# A nanobody against a Burkholderiales Rrf2 family protein

A largely helical patch that mixes aromatic rings and aliphatic side chains with charged groups poses a problem for any binder: it must cover the greasy surface without stranding polar atoms away from water. Here the patch belongs to an Rrf2 family protein from Burkholderiales, possibly just one domain of it, and the binder is a nanobody.

Target sequence: MRLTDFTDYAFRVILYLSVHDDGLSTIQQISDAYQVSKNHLMKIVQLLGERGWVDTVRGRNGGLRLAPHARTLTVGTDCARH

Starting nanobody: QVQLQESGGGLVQAGGSLRLSCAAAGRTSSLISMGWFRQAPGKEREFVGTMLLELGLTYYADSVKGRFIISRDNAKNTVYLQMNSLKPEDTAVYYCAAALRISIKAEDYDYWGQGTQVTVSS

In silico complex, binder last:
């Protein structure tokens, strides 16, 4: 995977999680949405987790979500500053 | 609170290259994204590409991906748009924009430059 594709998909993962902020998303769901391999997504999620942007919850009902700080920066149509 | 100034626009032949600069001044530490939009005469403003400043991640519109590259100079609070393999359809006023959040929608960008004209001749 080229570097430009990696950064593009990392950005897309952040956008995906910002829209699906009512719960956890799985690697499979994101893979299906963007047609990117799970292996590549795991590397992306690892980077975002190391940088404090994504939380990973293990287990059968586990998945991914934006970390609290990142969530405040990505709220879709939520308040613009006045 | 934040002022943006574009530079580097001009006239270039098709197939050529041009680099735009956007210098940010003021309370820039609050900025989350900086990016580029463009507007051709008679058309709606169109997303070109953006950078998430904290992580350096970039995202581009399909029409420019592979030809345009966003980069920055952290020391100068300046973001660049390197435009390669230019086509006549890239002719537009290019606007630098900055946001307090991550978005590709123009309405989510809080600060705007005045624009710089790019004209690509055939």
């Amino acid at each position: 995977m080229r570097l430009t594709d990696f950064t593009d998909y990392a950005f897309r993962v952040i956008l995906y999680l910002s829209v699906h902020d009512d719960g956890l998303s799985t690697i499979q769901q994101i893979s299906d949405a963007y047609q990117v391999s799970k292996n590549h997504l795991m590397k992306i999620v690892q980077l975002l987790g190391e940088r404090g942007w994504v939380d990973t919850v293990r287990g059968r009902n586990g998945g991914l979500r934006l970390a609290p700080h990142a969530r405040t920066l990505t709220v879709g149509t939520d308040c613009a500053r006045h | 609170q934040v002022q943006l100034q574009e530079s580097g626009g001009g006239l270039v032949q098709a197939g050529g290259s041009l680099r735009l600069s956007c210098a940010a001044a003021g309370r820039t530490s609050s900025l989350i994204s900086m990016g580029w939009f463009r507007q051709a005469p008679g058309k709606e403003r169109e997303f070109v590409g953006t950078m998430l400043l904290e992580l350096g991640l970039t995202y581009y519109a399909d029409s420019v991906k592979g030809r345009f590259i966003i980069s920055r100079d952290n020391a100068k609070n300046t973001v660049y748009l390197q435009m390669n393999s230019l086509k006549p359809e890239d002719t537009a006023v290019y606007y630098c924009a900055a946001a307090l959040r991550i978005s590709i929608k123009a309405e989510d960008y809080d600060y705007w430059g005045q624009g710089t004209q790019v004209t690509v001749s055939s």

Residues are numbered sequentially along each chain, not by an antibody scheme. Every statement about binding rests on a score for a predicted interface, so neither structures nor outcomes are measured.

At the start, the nanobody's CDR2 lies across the target's F11 and W53, CDR1 and CDR3 meet the target's L73, and framework residue K65 forms a salt bridge with the target's D8. Each design is made from, and compared with, the best design so far.

## The rim near L73 and the helix bearing F11

The first design carries L100R in CDR3 and is about level with the start by the score. Leucine only grazes the target's L73, and arginine does the same. Such a marginal position probably leaves the new charge in water. The edit is not kept.

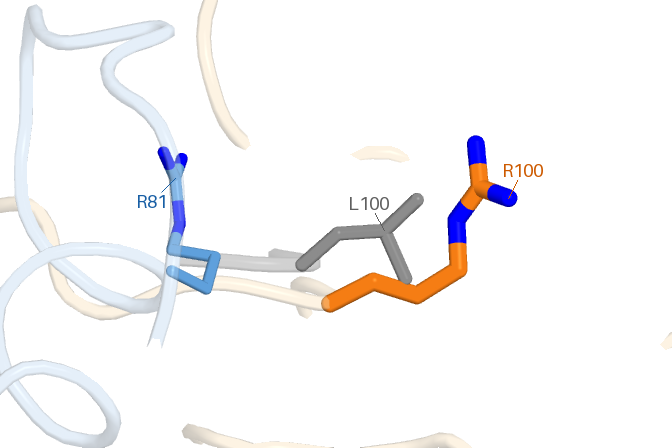
L100R near the target's R81, with the old side chain gray, the new one orange and target residues blue, as in all close-ups. Here and below, any dashes link polar atoms that lie close in one sampled model; the text counts only contacts that most of the models share.

With L57S in CDR2, predicted binding is weaker. Leucine rests against the target's T7, A10 and F11, whereas the serine variant cannot be placed with confidence. A small hydroxyl side chain probably leaves this mostly nonpolar patch uncovered, and leucine stays.

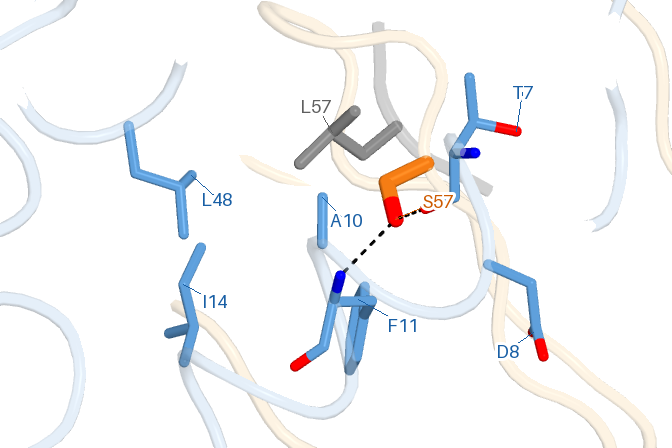
L57S with the target's T7, A10, F11 and I14.

The paired CDR2 edits L57I and Y59M are superior by the score. Isoleucine covers the same target residues as leucine. Methionine keeps tyrosine's contacts with the target's F11 and R12 but trades D8 for L15, a natural partner for a flexible, nonpolar chain. The binder's R101 also reaches the target's G76. This comparison cannot divide the credit, and both edits go forward.

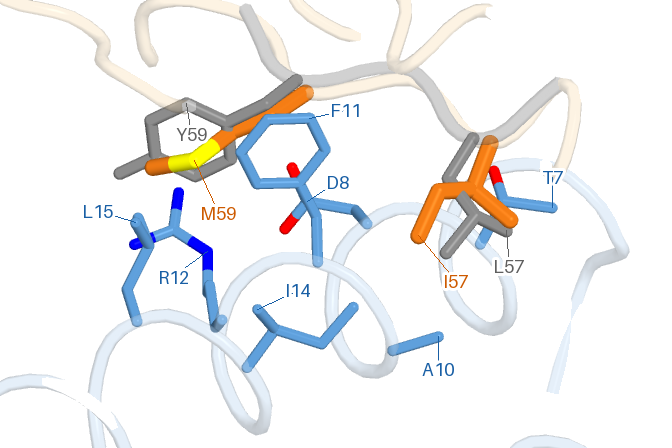
L57I and Y59M with the target's D8, F11, R12 and L15.

T58N, also in CDR2, is predicted to be harmless but brings no gain. Threonine's hydrogen bond to the target's T7 disappears, while the backbone-to-backbone bond with the target's D8 survives. The T7 bond thus seems dispensable, though threonine is retained.

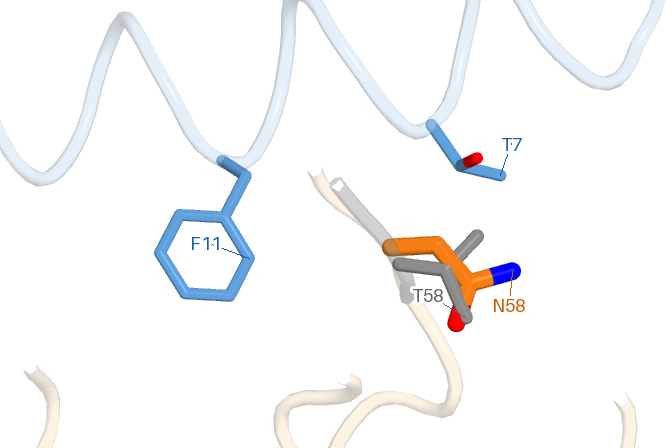
T58N with the target's T7 and F11.

In CDR1, I32T gives stronger predicted binding. Both side chains lie against the target's L73, and the binder's I102 loses its own packing there, so the contacts do not explain the gain. A smaller, more polar residue may simply suit this edge. The design becomes the best so far.

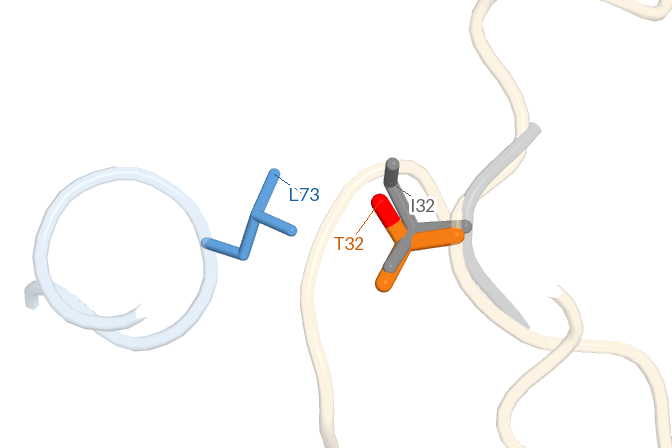
I32T with the target's L73.

## CDR2 across F11 and W53

I57E is far inferior by the score. Isoleucine's fit against the target's T7, A10 and F11 gives way to a complex that cannot be modelled reliably. A carboxylate is costly to pull out of water, and this patch probably offers nothing in return. Isoleucine remains.

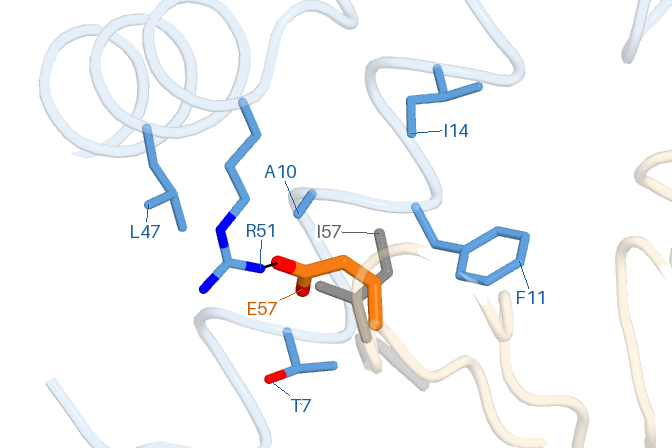
I57E with the target's T7, A10, F11 and R51.

Predicted binding is much weaker with L55F, which is discarded. Phenylalanine touches the target's R51 and W53 just as leucine does, and the binder's I102 regains packing with the target's L73. However, the neighboring E54 of the binder loses its hydrogen bond to W53 and its contact with the target's H69. The bulkier ring may push that neighbor out of position.

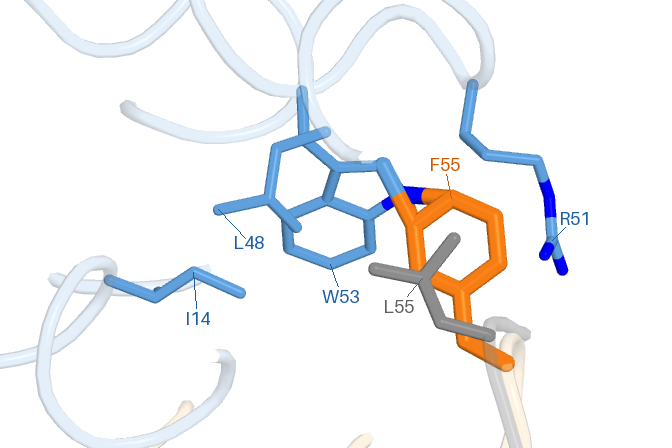
L55F with the target's I14, L48, R51 and W53.

L52E is predicted to be very harmful. Leucine bridges the target's F11 and W53, and with glutamate no dependable binding geometry emerges. Burying a negative charge between aromatic rings is the likely problem, and the edit is dropped.

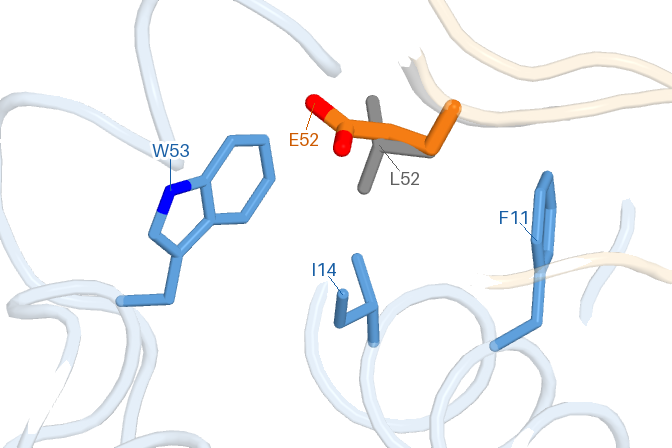
L52E, laid onto the earlier design's pose, with the target's F11, I14 and W53.

## Where CDR3 meets CDR2

The design with S103D in CDR3 is far inferior by the score and is set aside. Neither serine nor aspartate touches the target consistently, yet the nanobody settles differently and its K65 loses packing with the target's D8. Local contacts offer no explanation, though the added charge might disturb the loop.

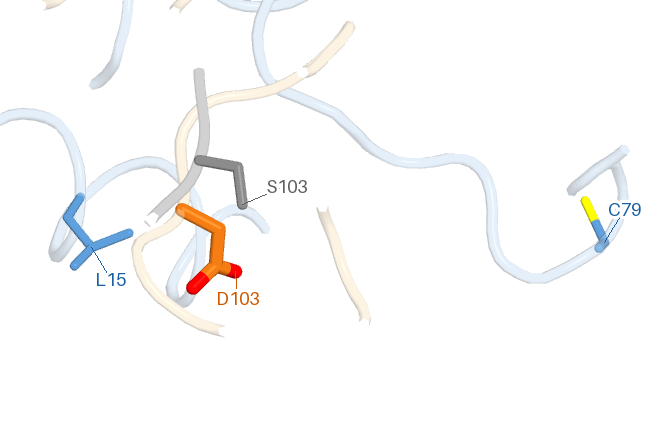
S103D with the target's L15 and C79.

Next door, I102S makes predicted binding much weaker. Isoleucine sits against the target's F11 and T74, and its backbone hydrogen-bonds to that of the target's L73. Serine lacks this bond and only brushes F11, L15 and T74. The nanobody moves, and its E54 parts from the target's H69. Nonpolar bulk probably anchors the loop, so isoleucine stays.

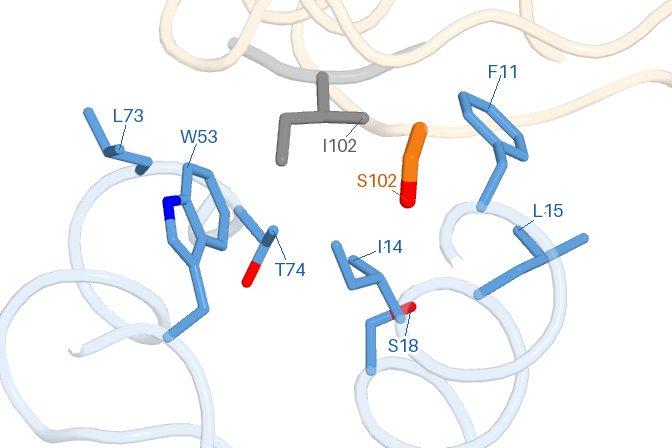
I102S with the target's F11, L15, L73 and T74.

Back in CDR2, I57Y is predicted to be harmful and is not adopted. Tyrosine still meets the target's T7 and A10 but loses isoleucine's contact with F11. A long, flat ring apparently fits this spot less well than a branched aliphatic chain.

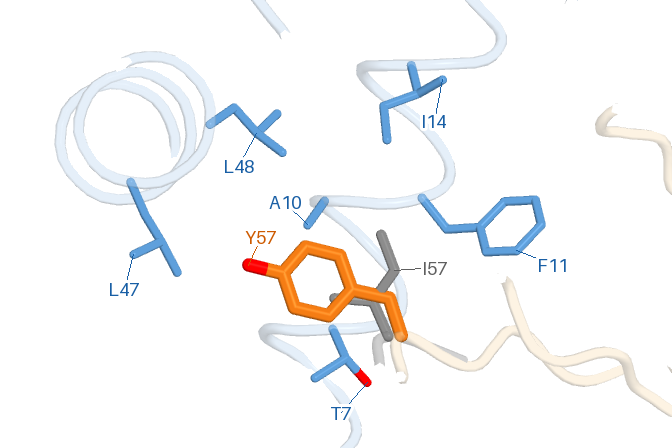
I57Y with the target's T7, A10 and F11.

The reversal I57L leaves predicted binding about the same. Both isomers cover the target's T7, A10 and F11, and isoleucine is kept. Their equivalence suggests that Y59M supplied the gain in the earlier paired edit.

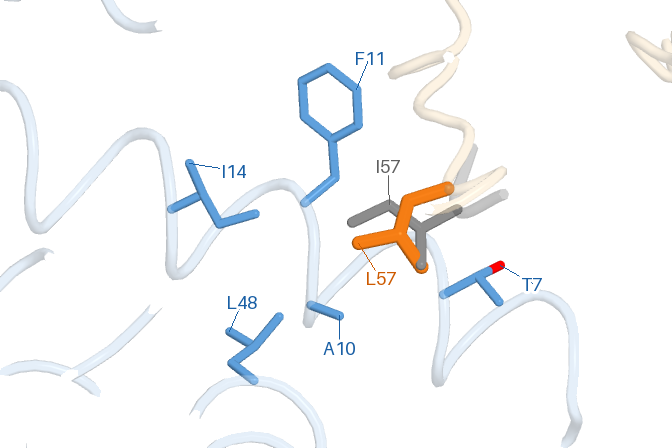
I57L with the target's T7, A10 and F11.

I102V in CDR3 is predicted to be helpful. Valine preserves the contacts with the target's F11 and T74 and the backbone bond to L73, and it reaches W53, which isoleucine does not in the design it replaces. One carbon shorter but still branched and nonpolar, it may seat more snugly. This is now the best design so far.

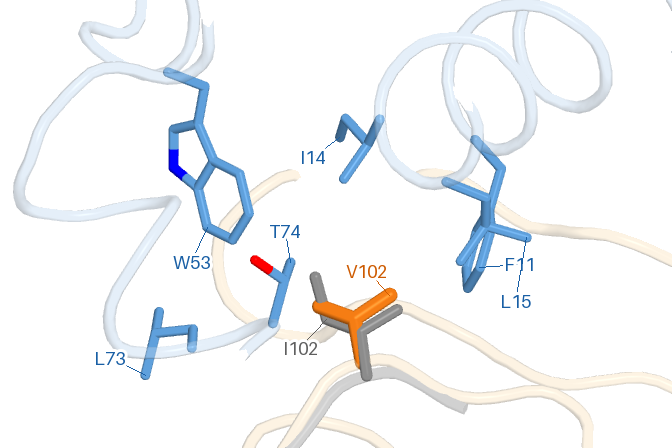
I102V with the target's F11, W53, L73 and T74.

## The target's loops around V75 and W53

R101K in CDR3 makes little difference by the score. Arginine lies along the target's V75 and hydrogen-bonds to its backbone, while lysine only skims L73, V75 and G76. That bond appears unnecessary, at least when a long, positive side chain remains. Arginine is retained.

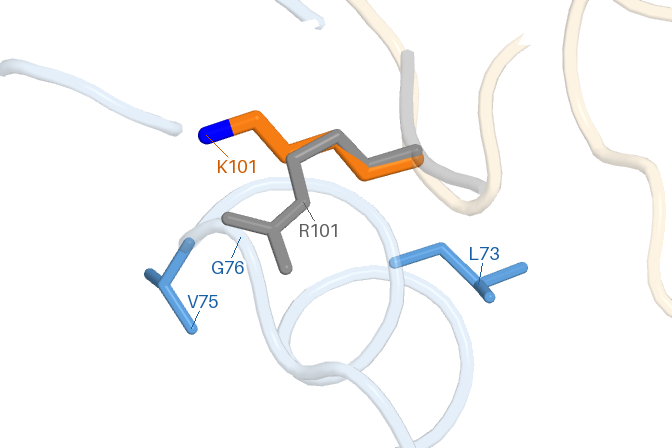
R101K with the target's L73, V75 and G76.

With E54I in CDR2, predicted binding is far weaker. Glutamate hydrogen-bonds to the target's W53 and H69, and through its own backbone to R51, whereas isoleucine merely leans on W53. The binder's L52 leaves W53 for the target's I14 and L73, and its I104 gains the target's L15, but its L55 loses R51 and its T58 loses the bond to T7. The new greasy contacts seem unable to replace a polar network, so glutamate stays.

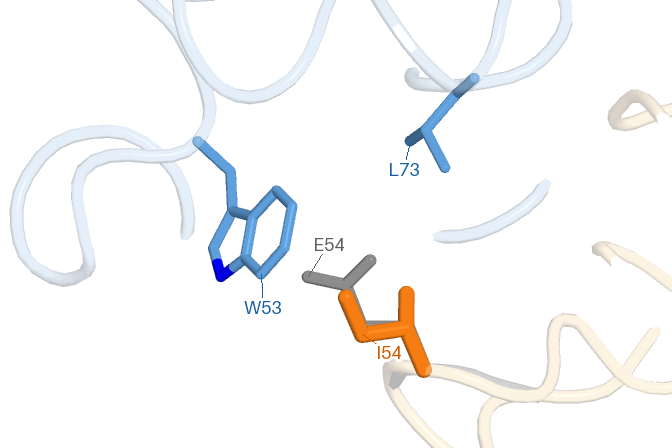
E54I, with the old binder laid onto the new pose, beside the target's W53 and L73.

R101L proves far inferior by the score and is rejected. Leucine touches the target's G76 in place of V75, and the binder's E54 loses packing with the target's H69. Since lysine also lacks arginine's hydrogen bond at no cost, the loss of positive charge or of a long, water-friendly side chain is the likelier cause.

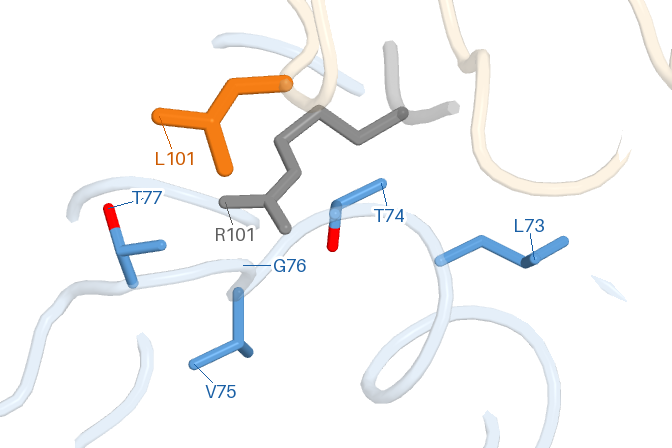
R101L with the target's T74, V75 and G76.

L55P in CDR2 is predicted to be very harmful. Proline keeps leucine's contact with the target's R51 but not with W53. The binder's E54 loses its side-chain grip on W53 and its bond to H69, while its backbone now bonds to W53 and the binder's R101 gains the target's L73. Proline's rigid ring probably reshapes the turn, and leucine remains.

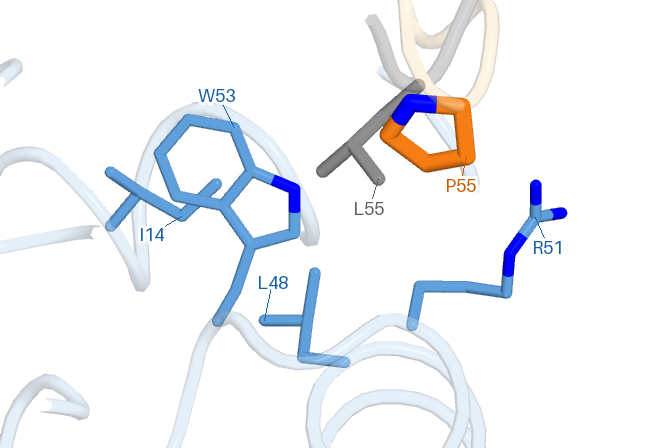
L55P with the target's I14, L48, R51 and W53.

Together, L52G and T58Q in CDR2 give much weaker predicted binding, and neither is kept. Leucine's contacts with the target's F11 and W53 and threonine's bonds to T7 and D8 give way to an uncertain placement. Removing the leucine side chain is the natural suspect, since position 58 tolerates asparagine, but neither edit is tested alone.

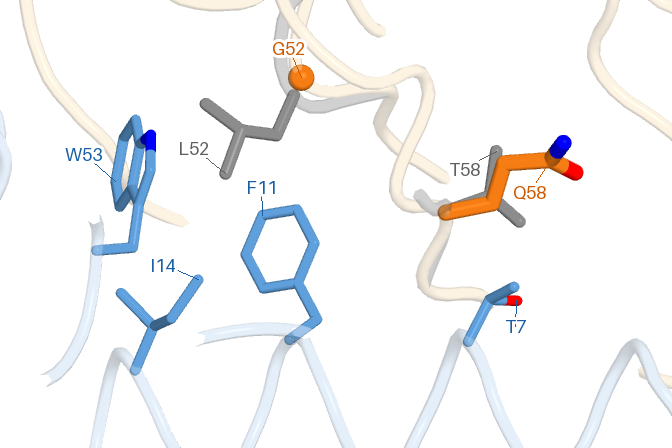
L52G and T58Q, laid onto the earlier design's pose, with the target's T7, F11, I14 and W53.

The best design overall combines I32T, L57I, Y59M and I102V. It is far superior to the start by the score, and its interface is predicted with confidence.

Final nanobody: QVQLQESGGGLVQAGGSLRLSCAAAGRTSSLTSMGWFRQAPGKEREFVGTMLLELGITMYADSVKGRFIISRDNAKNTVYLQMNSLKPEDTAVYYCAAALRVSIKAEDYDYWGQGTQVTVSS

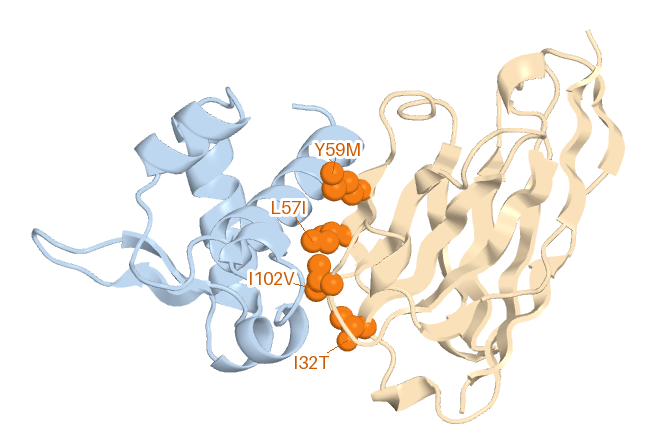
The whole final complex, with the target pale blue, the binder pale orange and the side chains that differ from the start as orange spheres.

## What this target wants from a binder

The predictions favor moderately sized nonpolar side chains around the target's F11 and W53. On the binder, that means leucine at 52 and 55, leucine or isoleucine at 57, probably methionine at 59, and valine at 102, whose backbone bonds to the target's L73.

Around this core, they favor glutamate at binder position 54 to bond with the target's W53 and H69, arginine or lysine at 101, and threonine over isoleucine at 32. The binder's T50 against F11 and its K65 salt bridges to the target's D5 and D8 are part of the final model but go untested. Positions 58 and 100 show some latitude.

The predictions disfavor acidic residues at binder positions 52, 57 and 103, serine at 57 or 102, aromatic rings at 55 or 57, proline at 55, and greasy replacements for E54 or R101.